The starting design was a 63-residue minibinder, and it had no confidently predicted way of sitting on its target, an ankyrin repeat protein from Leptospira interrogans. All the structures and binding effects that follow came from computation, and none from measurement.

The target sequence: MQDLLLKAISAEDELQIQELIAKGADPNQMIYVRSLKVPLWFSALPISFSGGVKFKSNALRALLSSGADLNALSNSGESAMETLLYYCKGDTRFEESAKALLDAGIDLNAHKEESSSILRSAVYAKTASVRKVSFLLQAGADVNLADKITGKLL

The starting binder: MNEKKPISFLKDPMKDDRDPEIMKVIINHIKSQGDHKIASKMSKLYKKYLKRKGLPISDDDDN

Backbone model:
């Protein structure tokens, strides 16, 4: 079932995605995607150090409407948005996929325990750029969230 | 749970792959939100970074 769901995502076959999940395929199952251990539905995201991986927007829509957990974390404790920041090389692909996550209701300011702020993640990423940081700031990323763990400083 | 370093992100200019324009964008956004205490701290770190890189230093912290 896992391999069939991955094929359906790659093909952006929305009906097949819905049918497989209805039959018991788990979009939240932890799998390896290009050496990352992530929820299966992250495979719709343009995650690649080399570029060339397309954002599969129609597949993402079908996954989220069919039980994909928008707030699921990778094996490393990273959200979908953080995974994009670290592993999506292109600014345009980042903006398209990040907007789709925001439109679906992802909370940029979640990670109530020991997670760094999303803005800190954006600055520390090897793929950091003015466009990605500006996008997150315009979307309401909290510049002060990173200080909740320390409680005092910026 | 990974180690969190919010203070090091603000105080660690030695992570030197960062585009200096990224810090400028963040500082200007913080100023636009009225958070002058944080903006002042970040402006000091930004000026220290610029000085270390030999880049022009503006006295206009409110840009």
């Amino acid at each position: 079932m896992q391999d069939l769901l991955l094929k359906a995502i790659s093909a952006e076959d929305e009906l097949q995605i819905q049918e497989l999940i209805a039959k018991g395929a788990d979009p939240n199952q932890m799998i390896y995607v290009r050496s990352l251990k992530v929820p299966l539905w992250f495979s719709a995201l343009p995650i690649s150090f080399s570029g060339g991986v397309k954002f599969k927007s129609n597949a993402l829509r079908a996954l989220l409407s069919s039980g994909a957990d928008l707030n699921a974390l990778s094996n490393s404790g990273e959200s979908a948005m953080e995974t994009l920041l670290y592993y999506c090389k292109g600014d345009t692909r980042f903006e398209e996929s990040a907007k789709a996550l925001l439109d679906a209701g992802i909370d940029l300011n979640a990670h109530k325990e020991e997670s760094s702020s999303i803005l800190r993640s954006a600055v520390y990423a090897k793929t950091a750029s003015v466009r990605k940081v500006s996008f997150l700031l315009q979307a309401g990323a909290d510049v002060n969230l990173a200080d909740k763990i320390t409680g005092k400083l910026l | 749970m990974n180690e969190k370093k919010p203070i090091s992100f603000l105080k660690d200019p030695m992570k030197d792959d960062r585009d200096p324009e990224i810090m400028k964008v963040i500082i200007n956004h913080i100023k636009s939100q009225g958070d002058h205490k944080i903006a002042s701290k970040m402006s000091k770190l930004y000026k220290k970074y610029l000085k270390r890189k030999g880049l022009p230093i503006s006295d206009d912290d409110d840009n």

Each round made one substitution in the baseline, the best binder up to that point, and compared the two.

The first round put arginine in place of Tyr46, in the binder's third helix, and predicted binding improved greatly. The binder now had a defined pose, yet Arg46 made no steady contact with the target. The contacts did not explain the gain, which may have come indirectly through the binder's own structure. This variant became the baseline.

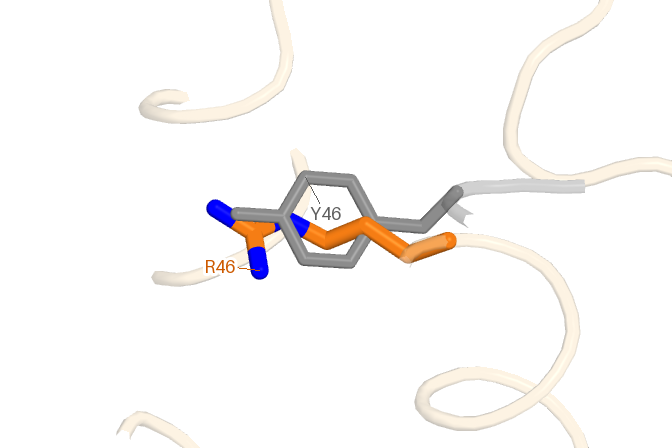
Arginine in place of Tyr46, with the old side chain gray and the new one orange; target residues, blue in these close-ups, are too distant to appear here. In every panel, a dashed line is a polar contact in that particular model; the text goes by what most predictions agree on, which may be fewer bonds.

With leucine in place of Asp16, in the first helix, predicted binding was impaired. The aspartate had rested against the target's Tyr124 and hydrogen-bonded to it, whereas leucine, whose side chain cannot make that bond, found no lasting contact. The pose moved, and the binder's Arg18 also lost its hold on the target's Val123 and Tyr124. Asp16 seemed to anchor this stretch, and it stayed.

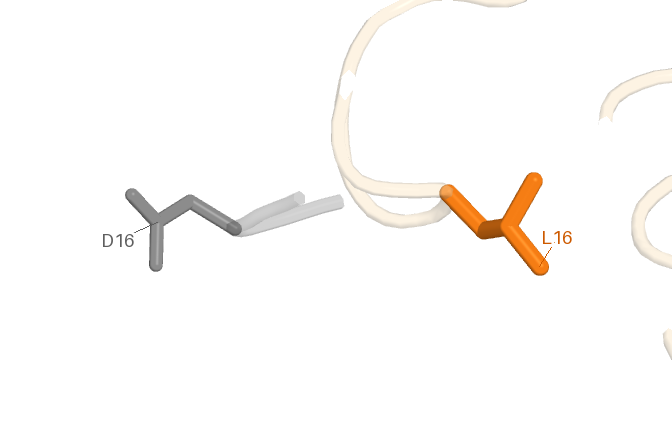
Leucine in place of Asp16, with the old binder laid onto the new pose and no target residue near enough to draw.

Leucine in place of Ile22, in the second helix, left predicted affinity far below the baseline. The isoleucine had nestled against the target's Ala128, Ser129, Val130 and Val133, and with leucine the binder could no longer be placed reliably. The two side chains are the same size but branch at different carbons, so this patch appeared sensitive to shape.

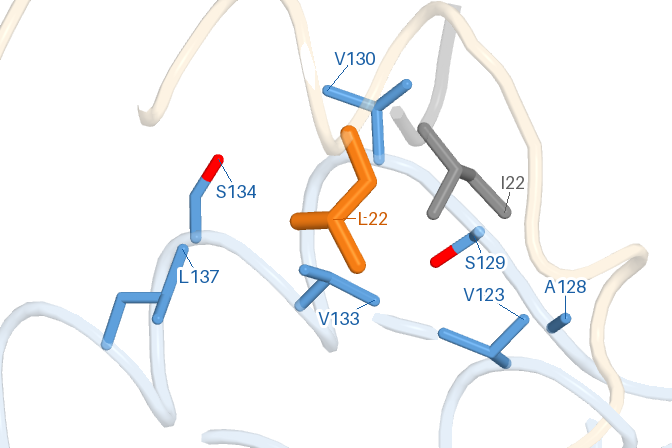
Leucine in place of Ile22, laid onto the earlier pose, with target residues including Ala128, Ser129, Val130 and Val133.

One turn along, leucine went in place of Ile26, and predicted affinity went down. Leucine kept the isoleucine's contact with the target's Val133 and added Leu137. As the binder shifted, its Ile7 also reached the target's Val143, and its Phe9 reached Arg120. These additions did not account for the decline, a reminder that touching more of a target need not mean fitting it better.

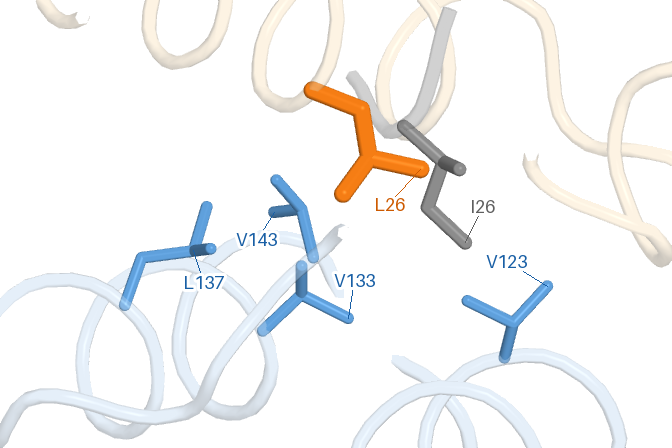
Leucine in place of Ile26, with the target's Val123, Val133, Leu137 and Val143.

After glutamate went in place of Arg18, in the loop between the first two helices, predicted binding deteriorated sharply. Arginine had lain against the target's Val123 and made a hydrogen bond to Tyr124. The glutamate variant had no dependable pose. A carboxylate on a shorter stem was probably a poor cover for this largely nonpolar spot, and it also added negative charge beside the binder's own aspartates.

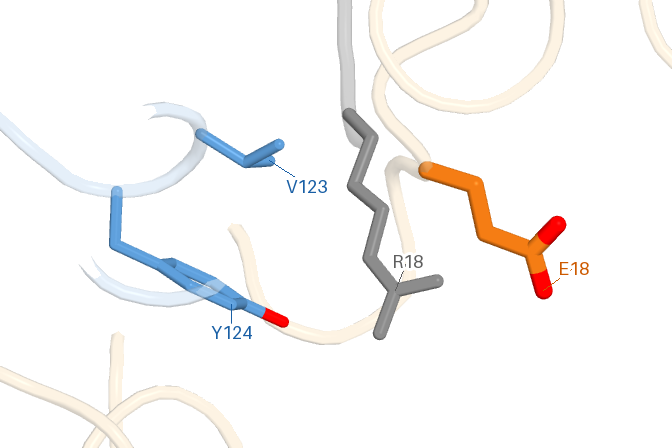
Glutamate in place of Arg18, laid onto the earlier pose, with the target's Val123 and Tyr124.

The variant with leucine in place of Ile30, in the second helix, was predicted to be a poorer binder. Both side chains leaned on the target's Val143, but the pose changed. The contact itself offered no clear explanation, though isoleucine's branching may have seated the helix better.

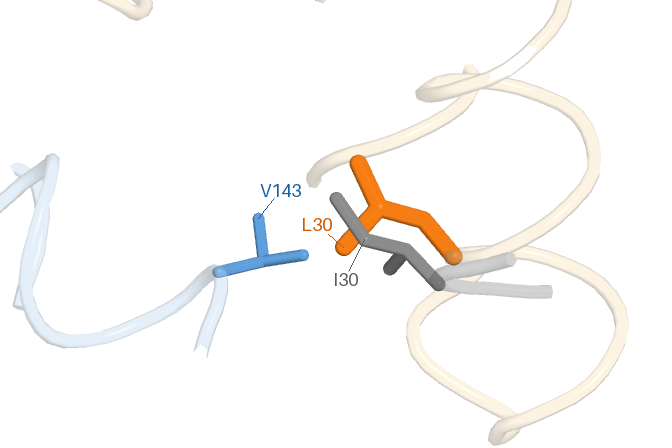
Leucine in place of Ile30, beside the target's Val143.

With isoleucine in place of Glu21, early in the same helix, predicted affinity stood below the baseline. Either residue only grazed the target's Val130, so the greasier side chain bought no real packing. Meanwhile the binder moved, and its Val25 came away from the target's Ser134. Glutamate, presumably well suited to the wet rim of the interface, was retained.

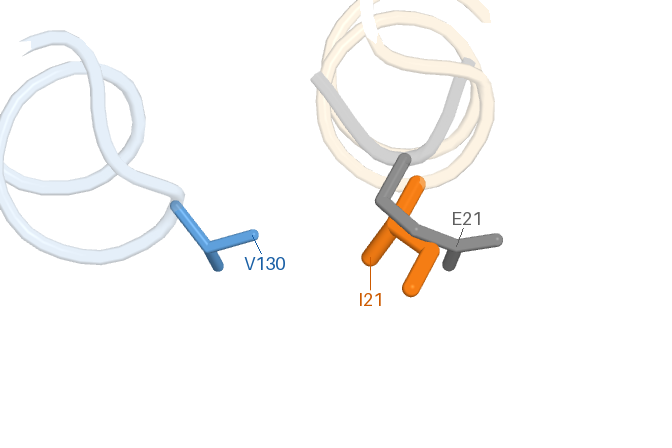
Isoleucine in place of Glu21, near the target's Val130.

Threonine in place of Ile30 sent predicted affinity steeply down. Where isoleucine had pressed on the target's Val143, there was now no trustworthy arrangement of the complex at all. Threonine branches like isoleucine but is smaller and carries a hydroxyl. Taken with the milder loss for leucine, this suggested that nonpolar bulk mattered most here, with shape also contributing.

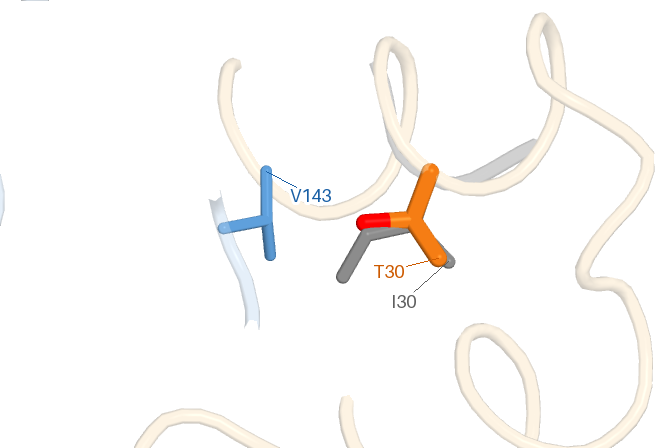
Threonine in place of Ile30, with the target's Val143.

Next came isoleucine in place of Pro6, in the first helix, and modelled binding deteriorated. Proline had sat against the target's Ala146, while isoleucine merely brushed Val143. In the altered pose, the binder's Phe9 and Lys15 met the target's Tyr124, but Arg18 gave up its contacts with both Val123 and Tyr124. Proline's rigid ring may have helped hold this end of the binder in register.

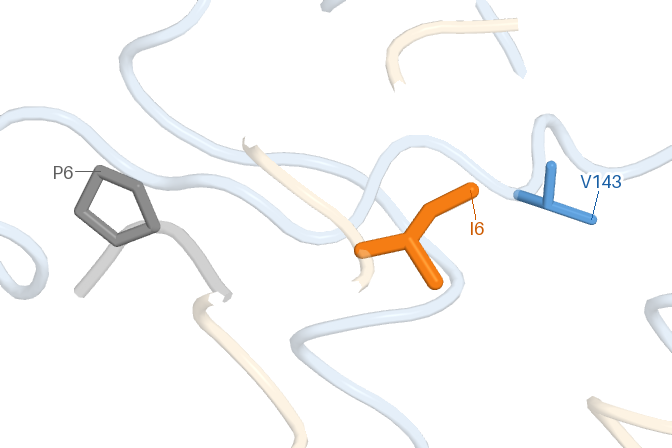
Isoleucine in place of Pro6, with the old binder laid onto the new pose, near the target's Val143.

With valine in place of Ile22, predicted binding was severely impaired. Once again the packing against the target's Ala128, Ser129, Val130 and Val133 gave way to an uncertain pose. Valine keeps isoleucine's branching but lacks one carbon, while leucine had kept the size and moved the branch. The site apparently needed both the reach and the shape.

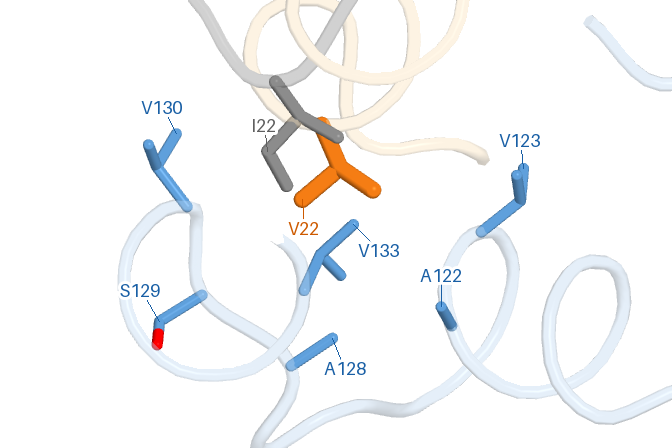
Valine in place of Ile22, with the target's Ala122, Val123, Ala128, Ser129, Val130 and Val133.

Alanine in place of Val25, in the second helix, put computed affinity beneath that of the baseline. Valine had packed against the target's Val130 and Ser134, whereas alanine only skimmed those two and Leu137. The binder shifted, and its Ile30 lost the target's Val143. A lone methyl group was likely too small to fill the space.

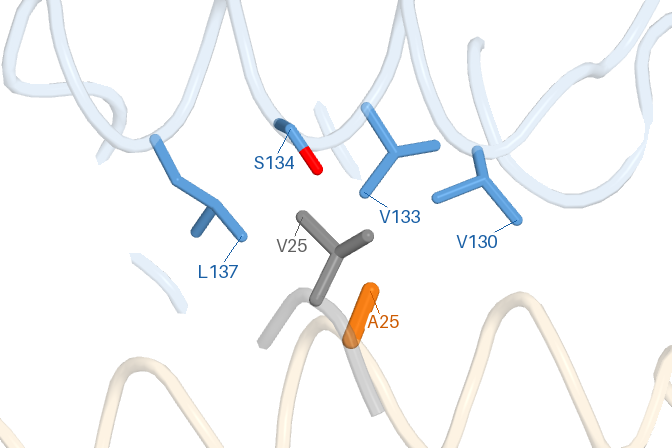
Alanine in place of Val25, with the target's Val130, Val133, Ser134 and Leu137.

For glutamate in place of Lys5, in the first helix, predicted affinity stayed about the same. Lysine had had no consistent partner, and glutamate, in a shifted pose, came only lightly against the target's Arg120. Opposite charges can attract, but this glancing encounter brought no evident benefit. The baseline still carried only the Arg46 substitution.

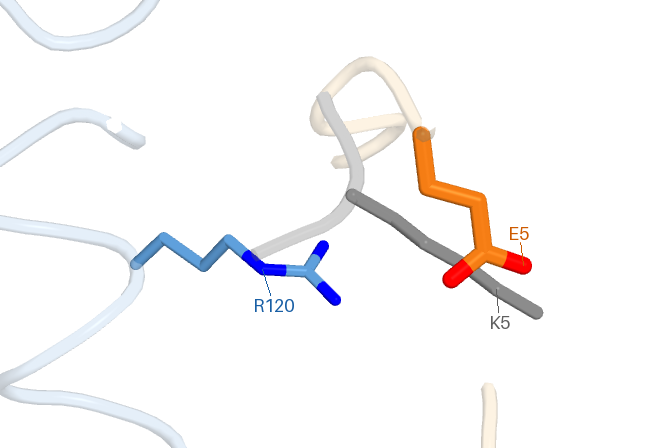
Glutamate in place of Lys5, near the target's Arg120.

With isoleucine in place of Arg18, in the loop, predicted binding improved. Arginine's hydrogen bond to the target's Tyr124 was gone, but isoleucine packed against both Val123 and the tyrosine. The binder also resettled so that its Phe9 lay against the target's Arg120 and Tyr124, with a backbone hydrogen bond to the latter. Alongside the glutamate result, this suggested that the spot valued nonpolar cover more than a polar bond. Ile18 joined Arg46 in the baseline.

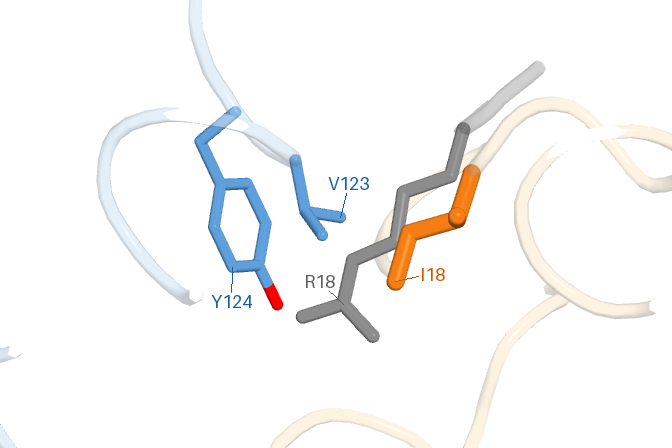
Isoleucine in place of Arg18, with the target's Val123 and Tyr124.

Lysine in place of Gln33, in the second helix, left predicted binding essentially unchanged. Glutamine had made only faint contact with the target's Val143 and Asn144, and lysine, after a shift in pose, made none that lasted. There was apparently little to lose at this edge, and the baseline kept its glutamine.

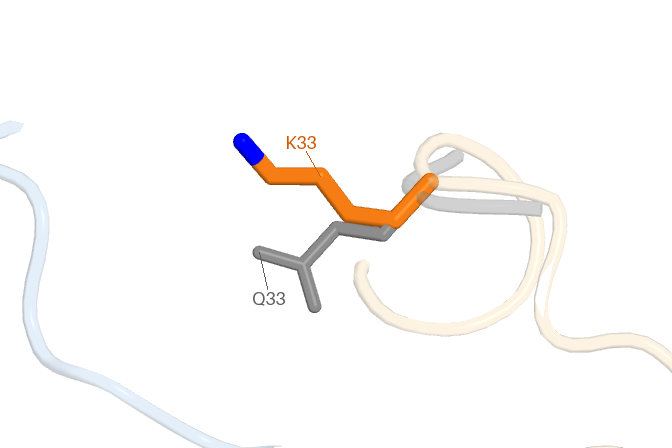
Lysine in place of Gln33, with the old binder laid onto the new pose and no target residue close enough to show.

With glutamine in place of Lys5, predicted affinity stood level with the baseline. By now the lysine was just brushing the target's Asn144 and Ala146, and glutamine did the same. Positive, negative and neutral side chains had all performed similarly, so charge seemed unimportant here. Lysine remained.

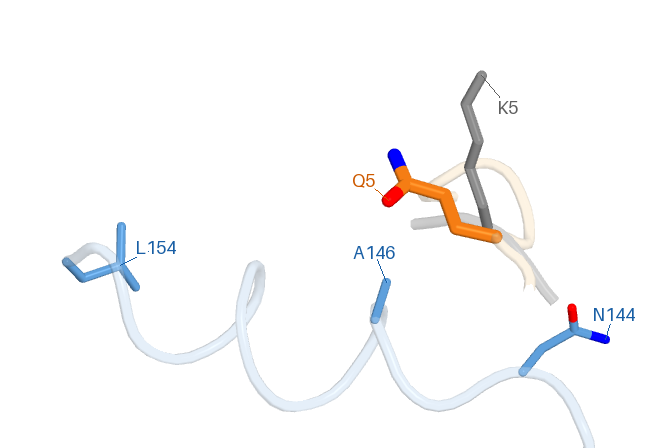
Glutamine in place of Lys5, with the target's Asn144, Ala146 and Leu154.

Alanine in place of Val25 was then tried on the baseline carrying Ile18, and predicted affinity went down. As before, the pose moved, and firm packing on the target's Val130 and Ser134 became slight contact with those residues and Leu137. Seeing this in both backgrounds strengthened the inference that valine's extra bulk was useful.

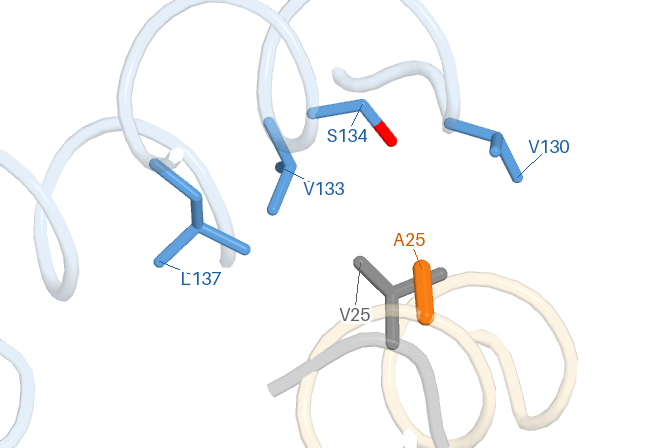
Alanine in place of Val25 in the Ile18 binder, with the target's Val130, Val133, Ser134 and Leu137.

After methionine went in place of Pro13, in the first helix, predicted binding improved greatly. Proline had made no regular contact, whereas methionine reached the target's Val123. As the pose adjusted, the binder's Asp12 formed a salt bridge with the target's Arg120 and a backbone hydrogen bond to Tyr124, and Lys5 settled against Asn144. In exchange, Phe9 let go of Tyr124, and Ile22 of Ala128.

A flexible, nonpolar side chain plausibly suited the valine, and removing proline may also have freed the helix to present Asp12. This one substitution could not separate those effects. Met13 was carried forward.

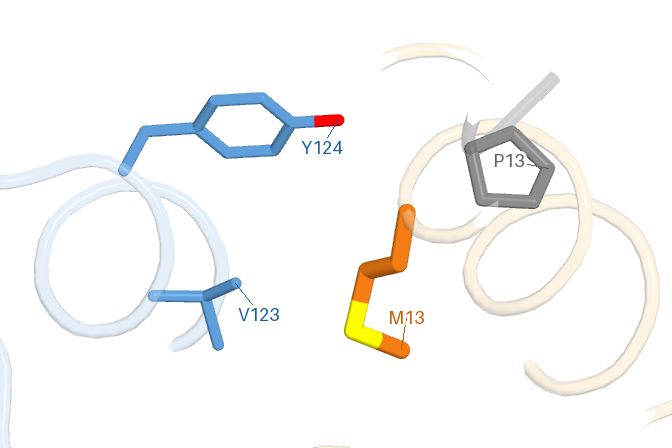
Methionine in place of Pro13, with the target's Val123 and Tyr124.

With tryptophan in place of Met13, predicted binding was impaired. The large ring retained the target's Val123 and added Tyr124, and the binder's Ile22 regained Ala128. But in that new pose, Phe9 lost its packing against the target's Leu119, Arg120 and Val123. The rigid bulk seemed to have displaced a more valuable neighbor, so methionine stayed.

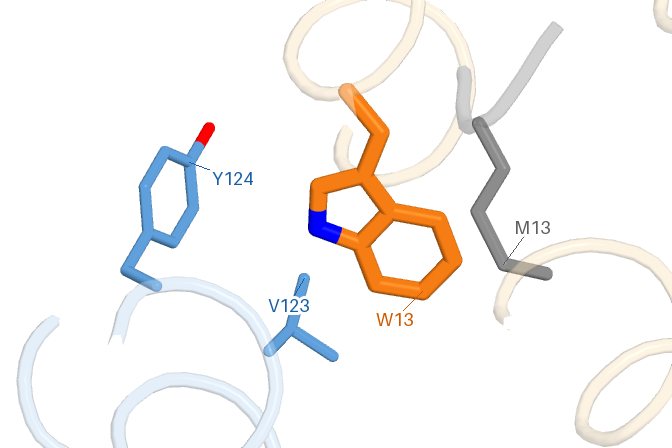
Tryptophan in place of Met13, with the target's Val123 and Tyr124.

Glutamine in place of Met23, in the second helix, left predicted affinity about even with the baseline. Neither side chain engaged the target steadily. The pose shifted, and the binder's Ile22 and Ile26 both slipped off the target's Val133, yet those losses did not show in the outcome. The substitution was not adopted.

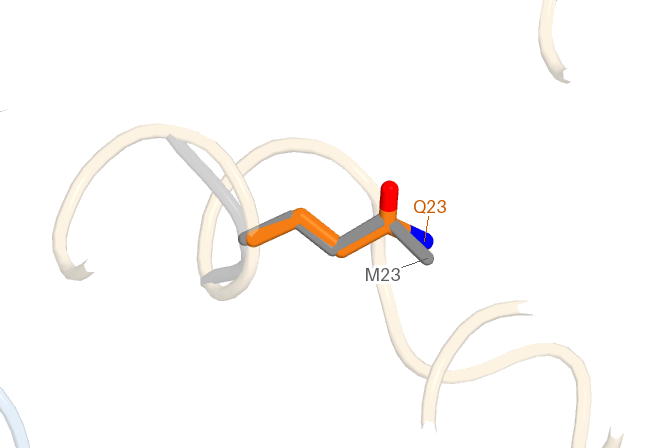
Glutamine in place of Met23, with no target residue near enough to draw.

The best design overall therefore carried Met13, Ile18 and Arg46. It had a confidently modelled interface and was predicted to bind far better than the starting design.

Its sequence: MNEKKPISFLKDMMKDDIDPEIMKVIINHIKSQGDHKIASKMSKLRKKYLKRKGLPISDDDDN

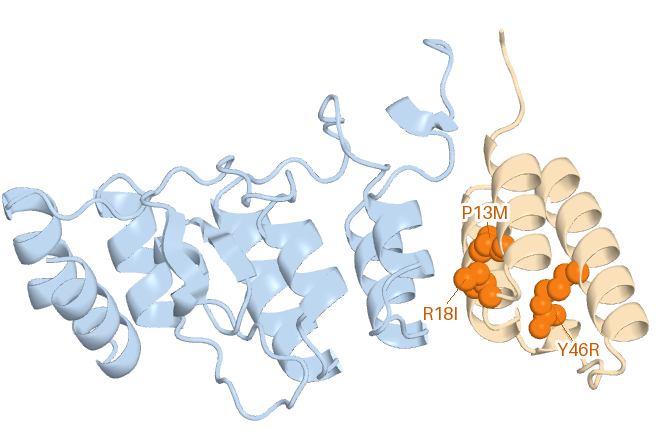
The whole final complex, with the target pale blue, the binder pale orange and the side chains that differ from the start as orange spheres.

What the predictions favored on this target was closely fitted nonpolar packing, supported by a few polar bonds. Around the target's Val123, they favored a cluster of binder side chains: Phe9, which also covered Leu119 and Arg120, a flexible methionine at 13, and isoleucine at 18, which also covered Tyr124. Beside these, Asp12 paired with the target's Arg120, and Asp16 hydrogen-bonded to Tyr124. Phe9 and Asp12 were never substituted, so their importance was inferred from contacts.

Along the binder's second helix, the predictions favored isoleucine at 22 against the target's Val123, Ser129, Val130 and Val133, valine at 25 against Ser134, and isoleucines at 26 and 30 against Val133 and Val143. The binder's His29, also untested, lay on Leu137, and its Pro6 was worth keeping against Val143 and Asn144. Arg46 was favored although it lay outside the interface, while binder positions 5, 23 and 33 tolerated the polar substitutions tried.

The predictions argued against leucine at binder positions 22, 26 and 30, smaller side chains at 22, 25 and 30, glutamate at 18 and tryptophan at 13. They also argued against adding grease indiscriminately, since the nonpolar replacements for Asp16 and Glu21 both cost predicted affinity.